Designing a small binder for a helix-turn-helix regulator

A surface crowded with charges of both signs poses a chemical problem: a binder must pair with each charge it covers, avoid repelling the neighbours, and still find something to pack against. The site on this helix-turn-helix transcriptional regulator from Amycolatopsis is such a surface, spread across helices, strands and loops. All structures and outcomes here are model predictions, so experiments might show something different.

The target sequence is: MPSTPRAANRAPRLRQPISAPTGDDEHLTIKEVCAVLKIARSTFSDWRDRGEAPPCTRLPNNQIRVSRLALNNWLASRLEAA

The starting design, a minibinder of 76 residues, is: HIELSPAFSPRLQRKALRAFRRLRREFERLIPLSSRNLRRISRALNRALQAYEPDDSDAEIADAVRRAVRKVARAA

Co-folded model of the target and the binder:
Amino acid sequence: MPSTPRAANRAPRLRQPISAPTGDDEHLTIKEVCAVLKIARSTFSDWRDRGEAPPCTRLPNNQIRVSRLALNNWLASRLEAA
Amino acid sequence: HIELSPAFSPRLQRKALRAFRRLRREFERLIPLSSRNLRRISRALNRALQAYEPDDSDAEIADAVRRAVRKVARAA
């Protein structure tokens, strides 16, 4: 969704305390993702090679991260039908 | 030799290259380290290292290097 208020000249000067963001997306390292999923790093690599891993974001230093939201959505997408 | 993307942190690059040099004799028993195979290993390792961090242990990085080489050897 769109961002917050603009520069002072175009936005009200009203400043409200913003509580710590709840549910803000956190980006996990692959080590952290593997800990959450209880898998080896090599298992995650195999999934990536087969196109079966959660979506990854690649940073300018070539490292990848997985957003917590993306991980949760990916898990939901893999629920077995009842 | 093995070519790693310059985008990776220098520390990660050094650790991976050091591991490859240390394990080279083991890898020579698996496949010829021709220019073609070194390029294949480089591609596999560059992809694998995206999931690693500079402060990962030397053992974890060495395992990543071994797996990249084994992946190329199986595909050959």
């Amino acid at each position: 969704m769109p961002s917050t208020p603009r520069a002072a000249n175009r936005a009200p000067r009203l400043r409200q305390p913003i509580s710590a963001p709840t549910g803000d997306d956190e980006h996990l390292t692959i080590k952290e993702v593997c800990a959450v999923l209880k898998i080896a790093r090599s298992t995650f690599s195999d999934w990536r090679d087969r196109g079966e891993a959660p979506p990854c974001t690649r940073l300018p230093n070539n490292q990848i991260r997985v957003s917590r939201l993306a991980l949760n959505n990916w898990l939901a997408s893999r629920l077995e039908a009842a | 030799h093995i070519e790693l993307s310059p985008a990776f942190s220098p520390r990660l690059q050094r650790k991976a290259l050091r591991a490859f040099r240390r394990l080279r004799r083991e890898f020579e028993r698996l496949i010829p380290l021709s220019s073609r195979n070194l390029r294949r290993i480089s591609r596999a390792l560059n992809r694998a290292l995206q999931a690693y961090e500079p402060d990962d242990s030397d053992a974890e990085i060495a395992d990543a290097v071994r797996r990249a080489v084994r992946k190329v050897a199986r595909a050959a």

At the start, the binder's second helix places Gln50 against target Arg48 and Ile64, and Ala51 against target Ile30. Binder Glu53, Asp56 and Glu60 pair with positive charges, while binder Arg47, Arg67 and Lys71 pair with negative ones. Each mutant is made from the best design so far, called the reference, and compared with it.

The first mutant changes leucine 12 to alanine and leucine 49 to phenylalanine, and shows a large loss in predicted affinity. Both leucines only graze target Gln63, yet the mutant cannot be placed reliably on the target. The binder's own helix packing may be disturbed, though neither edit can be blamed alone.

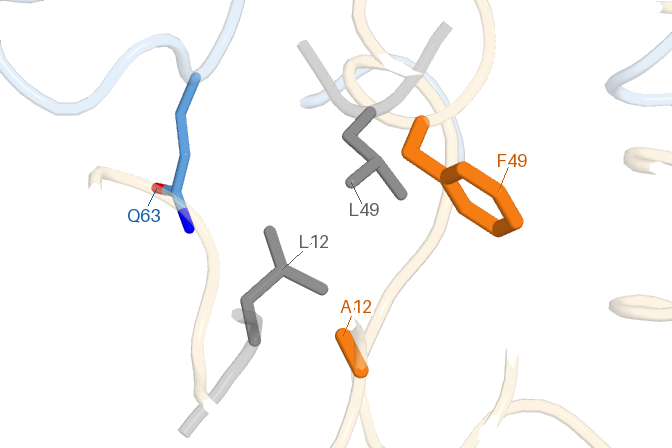
Leucine 12 to alanine and leucine 49 to phenylalanine near target Gln63, with old side chains gray, new ones orange and target residues blue. Throughout, dashed lines are the polar contacts of just the one model drawn; the discussion ignores those that don't recur across predictions.

Against the reference, the mutant with alanine 7 to tyrosine and glutamate 53 to aspartate loses heavily on predicted affinity. Tyr7 keeps alanine's contact with target Asn61 but not Asn62. Asp53 keeps the salt bridge to target Arg65 but leaves Thr29. Either edit could be responsible.

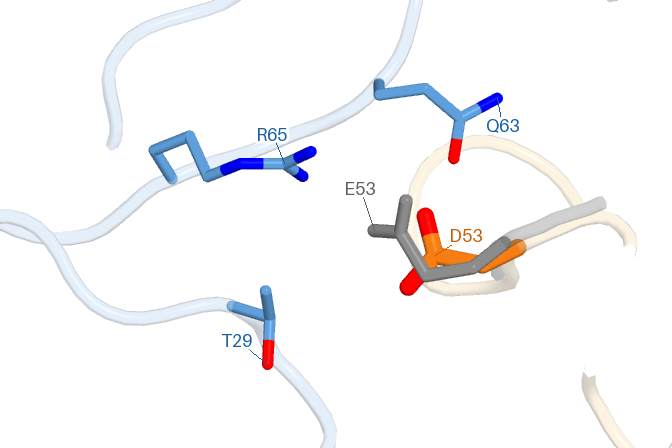
Glutamate 53 to aspartate, with target Thr29, Gln63 and Arg65.

Once histidine 1 to glutamine and arginine 47 to phenylalanine are in the sequence, affinity is expected to be higher. Position 1 has no lasting target contact in either form. Position 47 trades a salt bridge with target Asp49 for packing and a backbone hydrogen bond with target Arg48. A neutral ring may suit that arginine better than another positive charge does, although the edits are not separated here. Both carry forward.

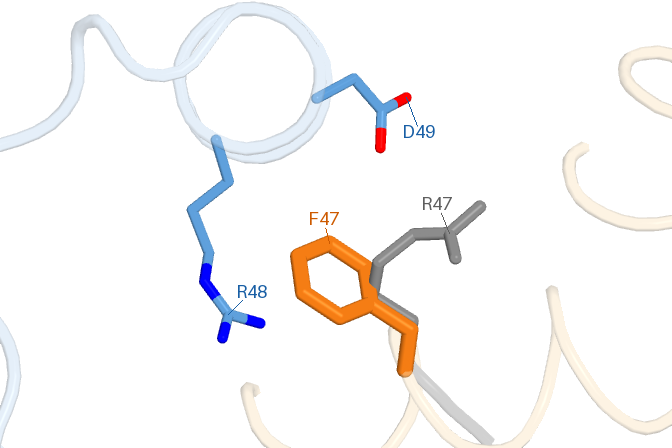
Arginine 47 to phenylalanine, with target Arg48 and Asp49.

Changing tyrosine 52 to arginine gives a large loss in computed affinity. This loop position still lies against target Arg41 and keeps its backbone hydrogen bond to target Gln63, but it now puts a positive charge beside Arg41. Repulsion is the likely cost.

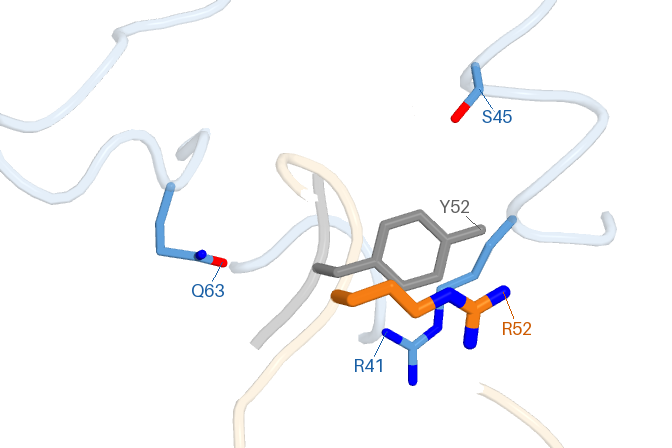
Tyrosine 52 to arginine, with target Arg41, Ser45 and Gln63.

Against the reference, arginine 67 to histidine wins on predicted affinity. This third-helix position still rests on target Ser42, and its salt bridge to target Asp46 becomes a hydrogen bond. Elsewhere, binder Gln50 gains a hydrogen bond to target Arg58, and binder Glu60 a salt bridge to target Lys31. The shorter side chain may let the whole interface settle. This mutant becomes the reference.

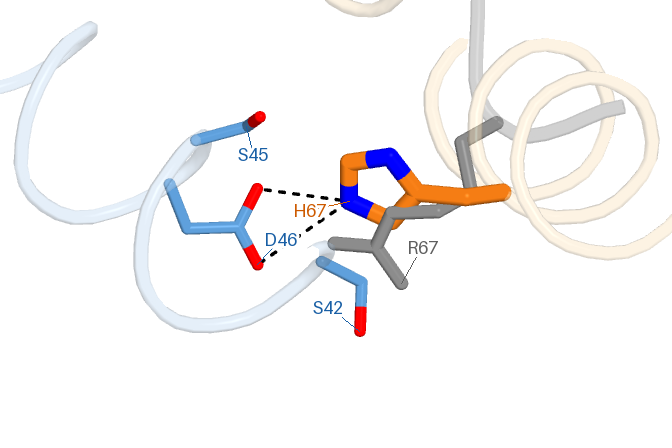
Arginine 67 to histidine, with target Ser42, Ser45 and Asp46.

With leucine 49 to asparagine in place, modelled affinity is much lower. The backbone hydrogen bond to target Gln63 disappears, and binder Phe8 loses its packing on target Asn62 and Gln63. Since asparagine offers the same backbone, the leucine side chain probably serves to hold this region in shape.

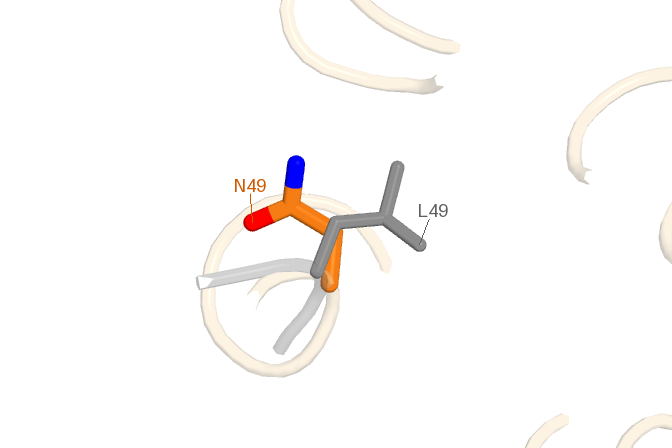
Leucine 49 to asparagine, with no target residue near enough to be drawn.

Changing serine 5 to asparagine yields essentially no change in predicted affinity. Either loop residue merely brushes target Asn62, which suggests a peripheral position. The reference keeps serine.

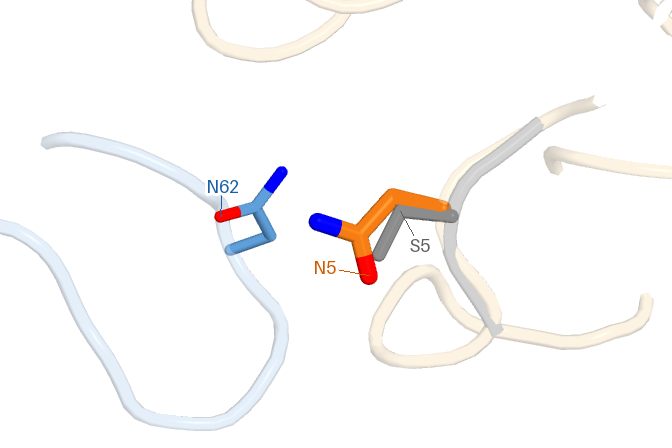
Serine 5 to asparagine, with target Asn62.

Compared with the reference, phenylalanine 47 to glutamine loses on computed affinity. The ring lies against target Arg48 and Asp49, whereas glutamine hardly reaches Asp49. Being neutral is apparently not enough here, and the ring's broad packing surface seems to matter in itself.

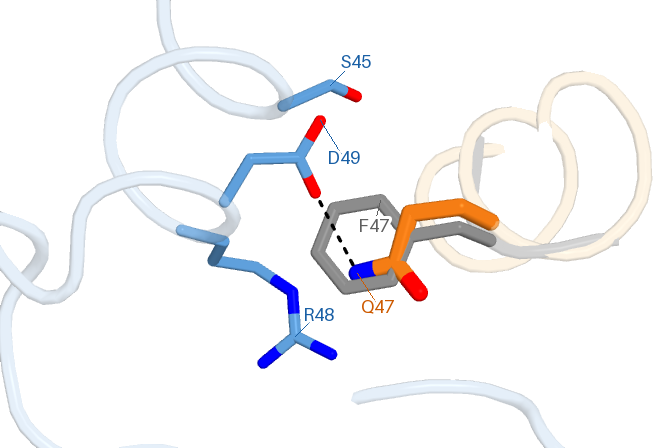
Phenylalanine 47 to glutamine, with target Ser45, Arg48 and Asp49.

Once glutamate 60 to aspartate is introduced, expected affinity is about the same. The shorter acid, on the third helix, keeps the salt bridge to target Arg41 and gives up the one to Lys31. Binder Asp56 also pairs with that lysine, which may cushion the loss. Glutamate stays.

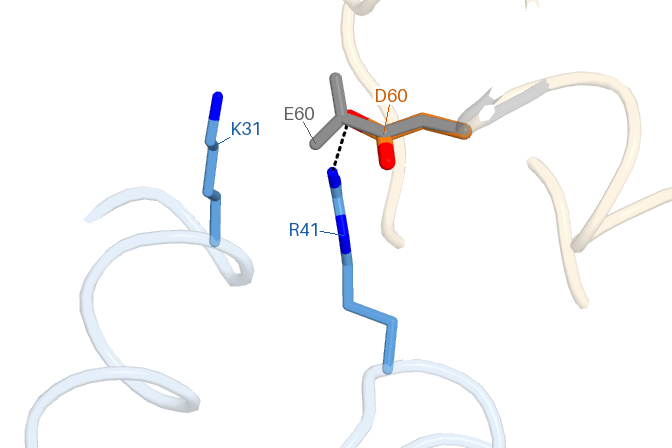
Glutamate 60 to aspartate, with target Lys31 and Arg41.

The mutant combining serine 5 to threonine and alanine 51 to leucine shows a loss in predicted affinity. Thr5 only skims target Asn62. Leu51 keeps alanine's contact with target Ile30 and adds packing on Arg41, Phe44, Ser45 and Ile64, but binder Lys71 loses its salt bridge to target Asp46. Leucine may wedge the surfaces apart, though its effect is not isolated. More contact at one position need not mean a better fit.

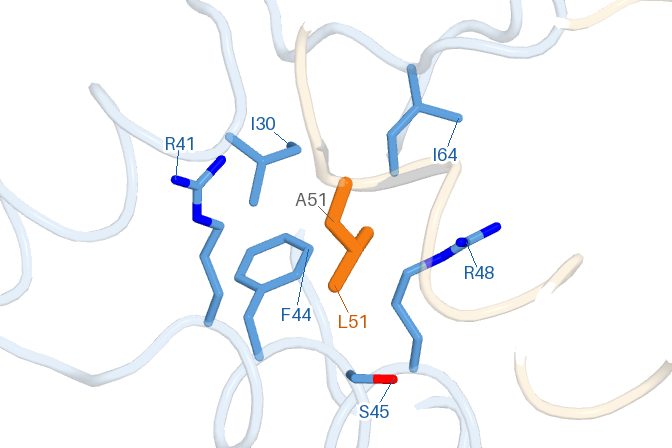
Alanine 51 to leucine, with target Ile30, Arg41, Phe44, Ser45 and Ile64.

Against the reference, glutamate 53 to aspartate alone roughly ties on modelled affinity, and is not kept. Again the salt bridge to target Arg65 survives while the contact with Thr29 goes. This points to Tyr7 as the trouble in the earlier pair, although the reference has changed since then.

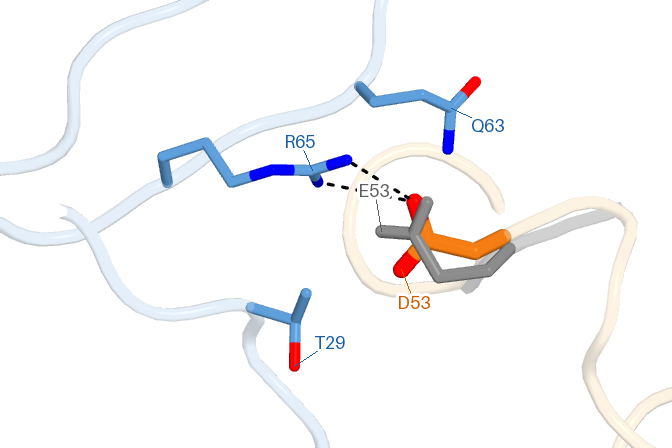
Glutamate 53 to aspartate as a single edit, with target Thr29, Gln63 and Arg65.

With alanine 7 to isoleucine in the sequence, predicted affinity is far lower. Isoleucine touches target Asn61 as well as Asn62, but binder Phe8 and Leu49 both lose their contacts with target Gln63. As with tyrosine, a bulky residue here seems to displace its neighbours.

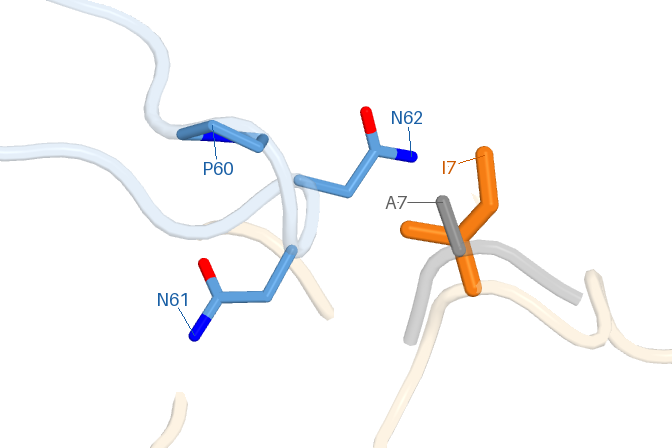
Alanine 7 to isoleucine, with target Pro60, Asn61 and Asn62.

Changing alanine 48 to histidine brings no clear change in computed affinity. Alanine scarcely meets target Ser45, while histidine packs against it and forms a hydrogen bond. Losses elsewhere, including the salt bridge from binder Lys71 to target Asp49, may cancel that gain. Alanine stays.

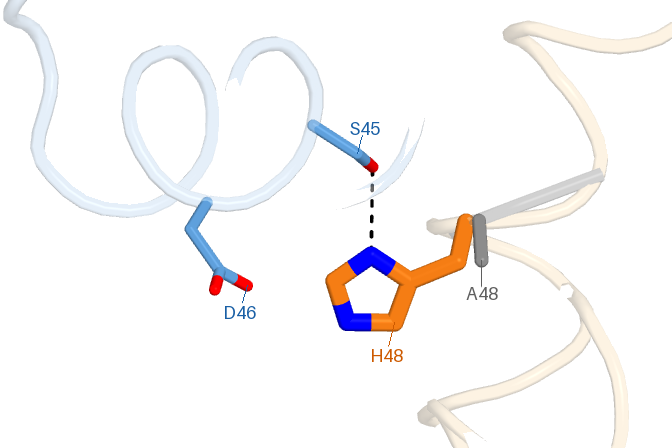
Alanine 48 to histidine, with target Ser45 and Asp46.

Set against the reference, the mutant with phenylalanine 47 to arginine and histidine 67 to arginine loses badly on predicted affinity. The salt bridges to target Asp49 and Asp46 return, but Arg47 sits near the like charge of target Arg48, and hydrogen bonds to target Arg58 and Gln63 vanish. The bridges apparently cannot repay these costs, in line with the earlier results at both positions.

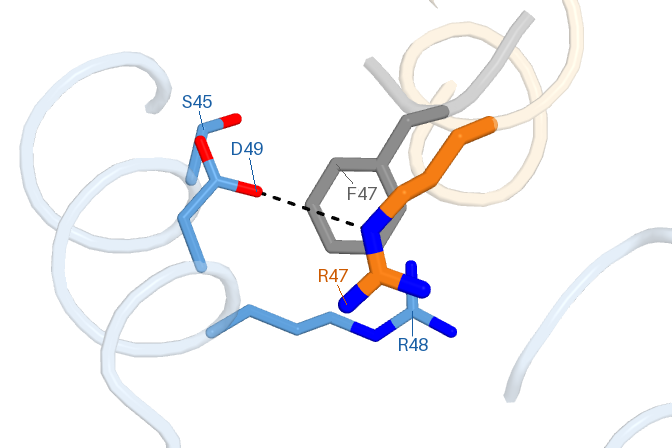
Phenylalanine 47 to arginine, with target Ser45, Arg48 and Asp49.

Once tyrosine 52 to tryptophan is made, expected affinity is essentially unchanged. Tryptophan preserves both the packing on target Arg41 and the backbone hydrogen bond to Gln63. Either aromatic ring seems a suitable partner for the positive side chain, and the reference retains tyrosine.

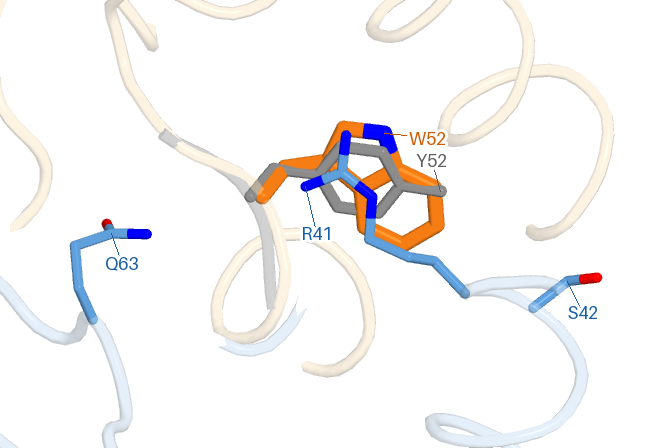
Tyrosine 52 to tryptophan, with target Arg41, Ser42 and Gln63.

Changing leucine 49 to glutamine produces a large loss in modelled affinity. As with asparagine, the backbone hydrogen bond to target Gln63 goes, and binder Phe8 comes away from target Asn62 and Gln63. Two amides of different lengths behave alike, suggesting that leucine's hydrophobic character is what counts.

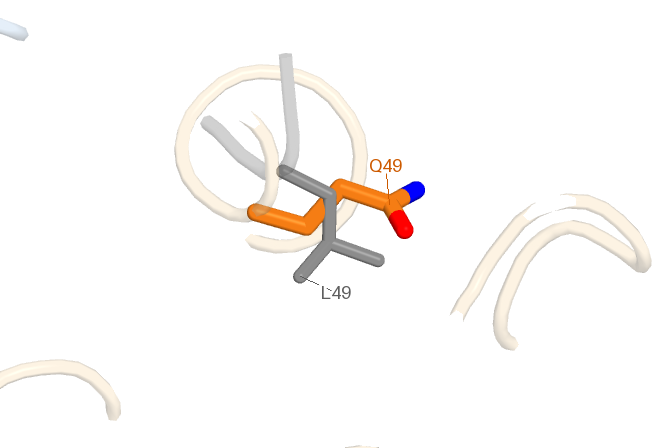
Leucine 49 to glutamine, with no target residue close enough to appear.

Against the reference, alanine 51 to serine about ties on predicted affinity. Serine keeps the packing on target Ile30 and the backbone hydrogen bond to Arg41, although binder Gln50 loses its hydrogen bond to target Arg58. Small size may matter more than polarity here. Alanine is retained.

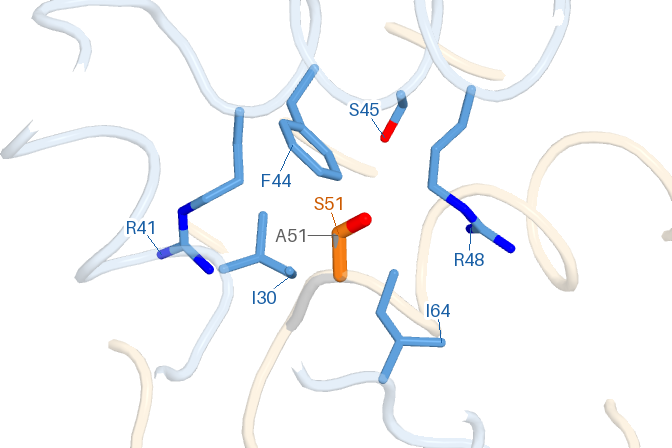
Alanine 51 to serine, with target Ile30, Arg41, Phe44, Ser45 and Ile64.

The best design overall carries histidine 1 to glutamine, arginine 47 to phenylalanine and arginine 67 to histidine. Its predicted affinity is far above that of the start, and its interface is modelled with confidence.

Its sequence is: QIELSPAFSPRLQRKALRAFRRLRREFERLIPLSSRNLRRISRALNFALQAYEPDDSDAEIADAVRHAVRKVARAA

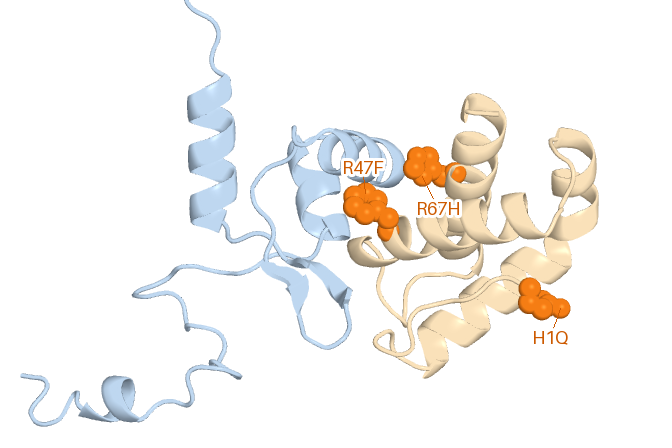
The whole final complex, with the target pale blue, the binder pale orange and the side chains that differ from the start as orange spheres.

The predictions favor a binder that meets target Arg48 and Arg41 with aromatic rings: phenylalanine at position 47, and tyrosine or tryptophan at 52. They prefer histidine to arginine at 67, opposite target Asp46. They also favor leucine at 49 and small residues at 7 and probably 51. Binder Gln50, which hydrogen bonds to target Arg48, Arg58 and Ile64, and binder Phe8, which rests on target Asn62 and Gln63, appear to carry much of the interface, though neither is edited. Around them, acids at binder positions 53, 56 and 60 pair with target Arg65, Lys31 and Arg41, with either length tolerated at 53 and 60, while binder Lys71 pairs with target Asp46 and Asp49. The predictions argue against positive charges beside the target's arginines, polar amides at 49, and extra bulk where a small side chain already fits.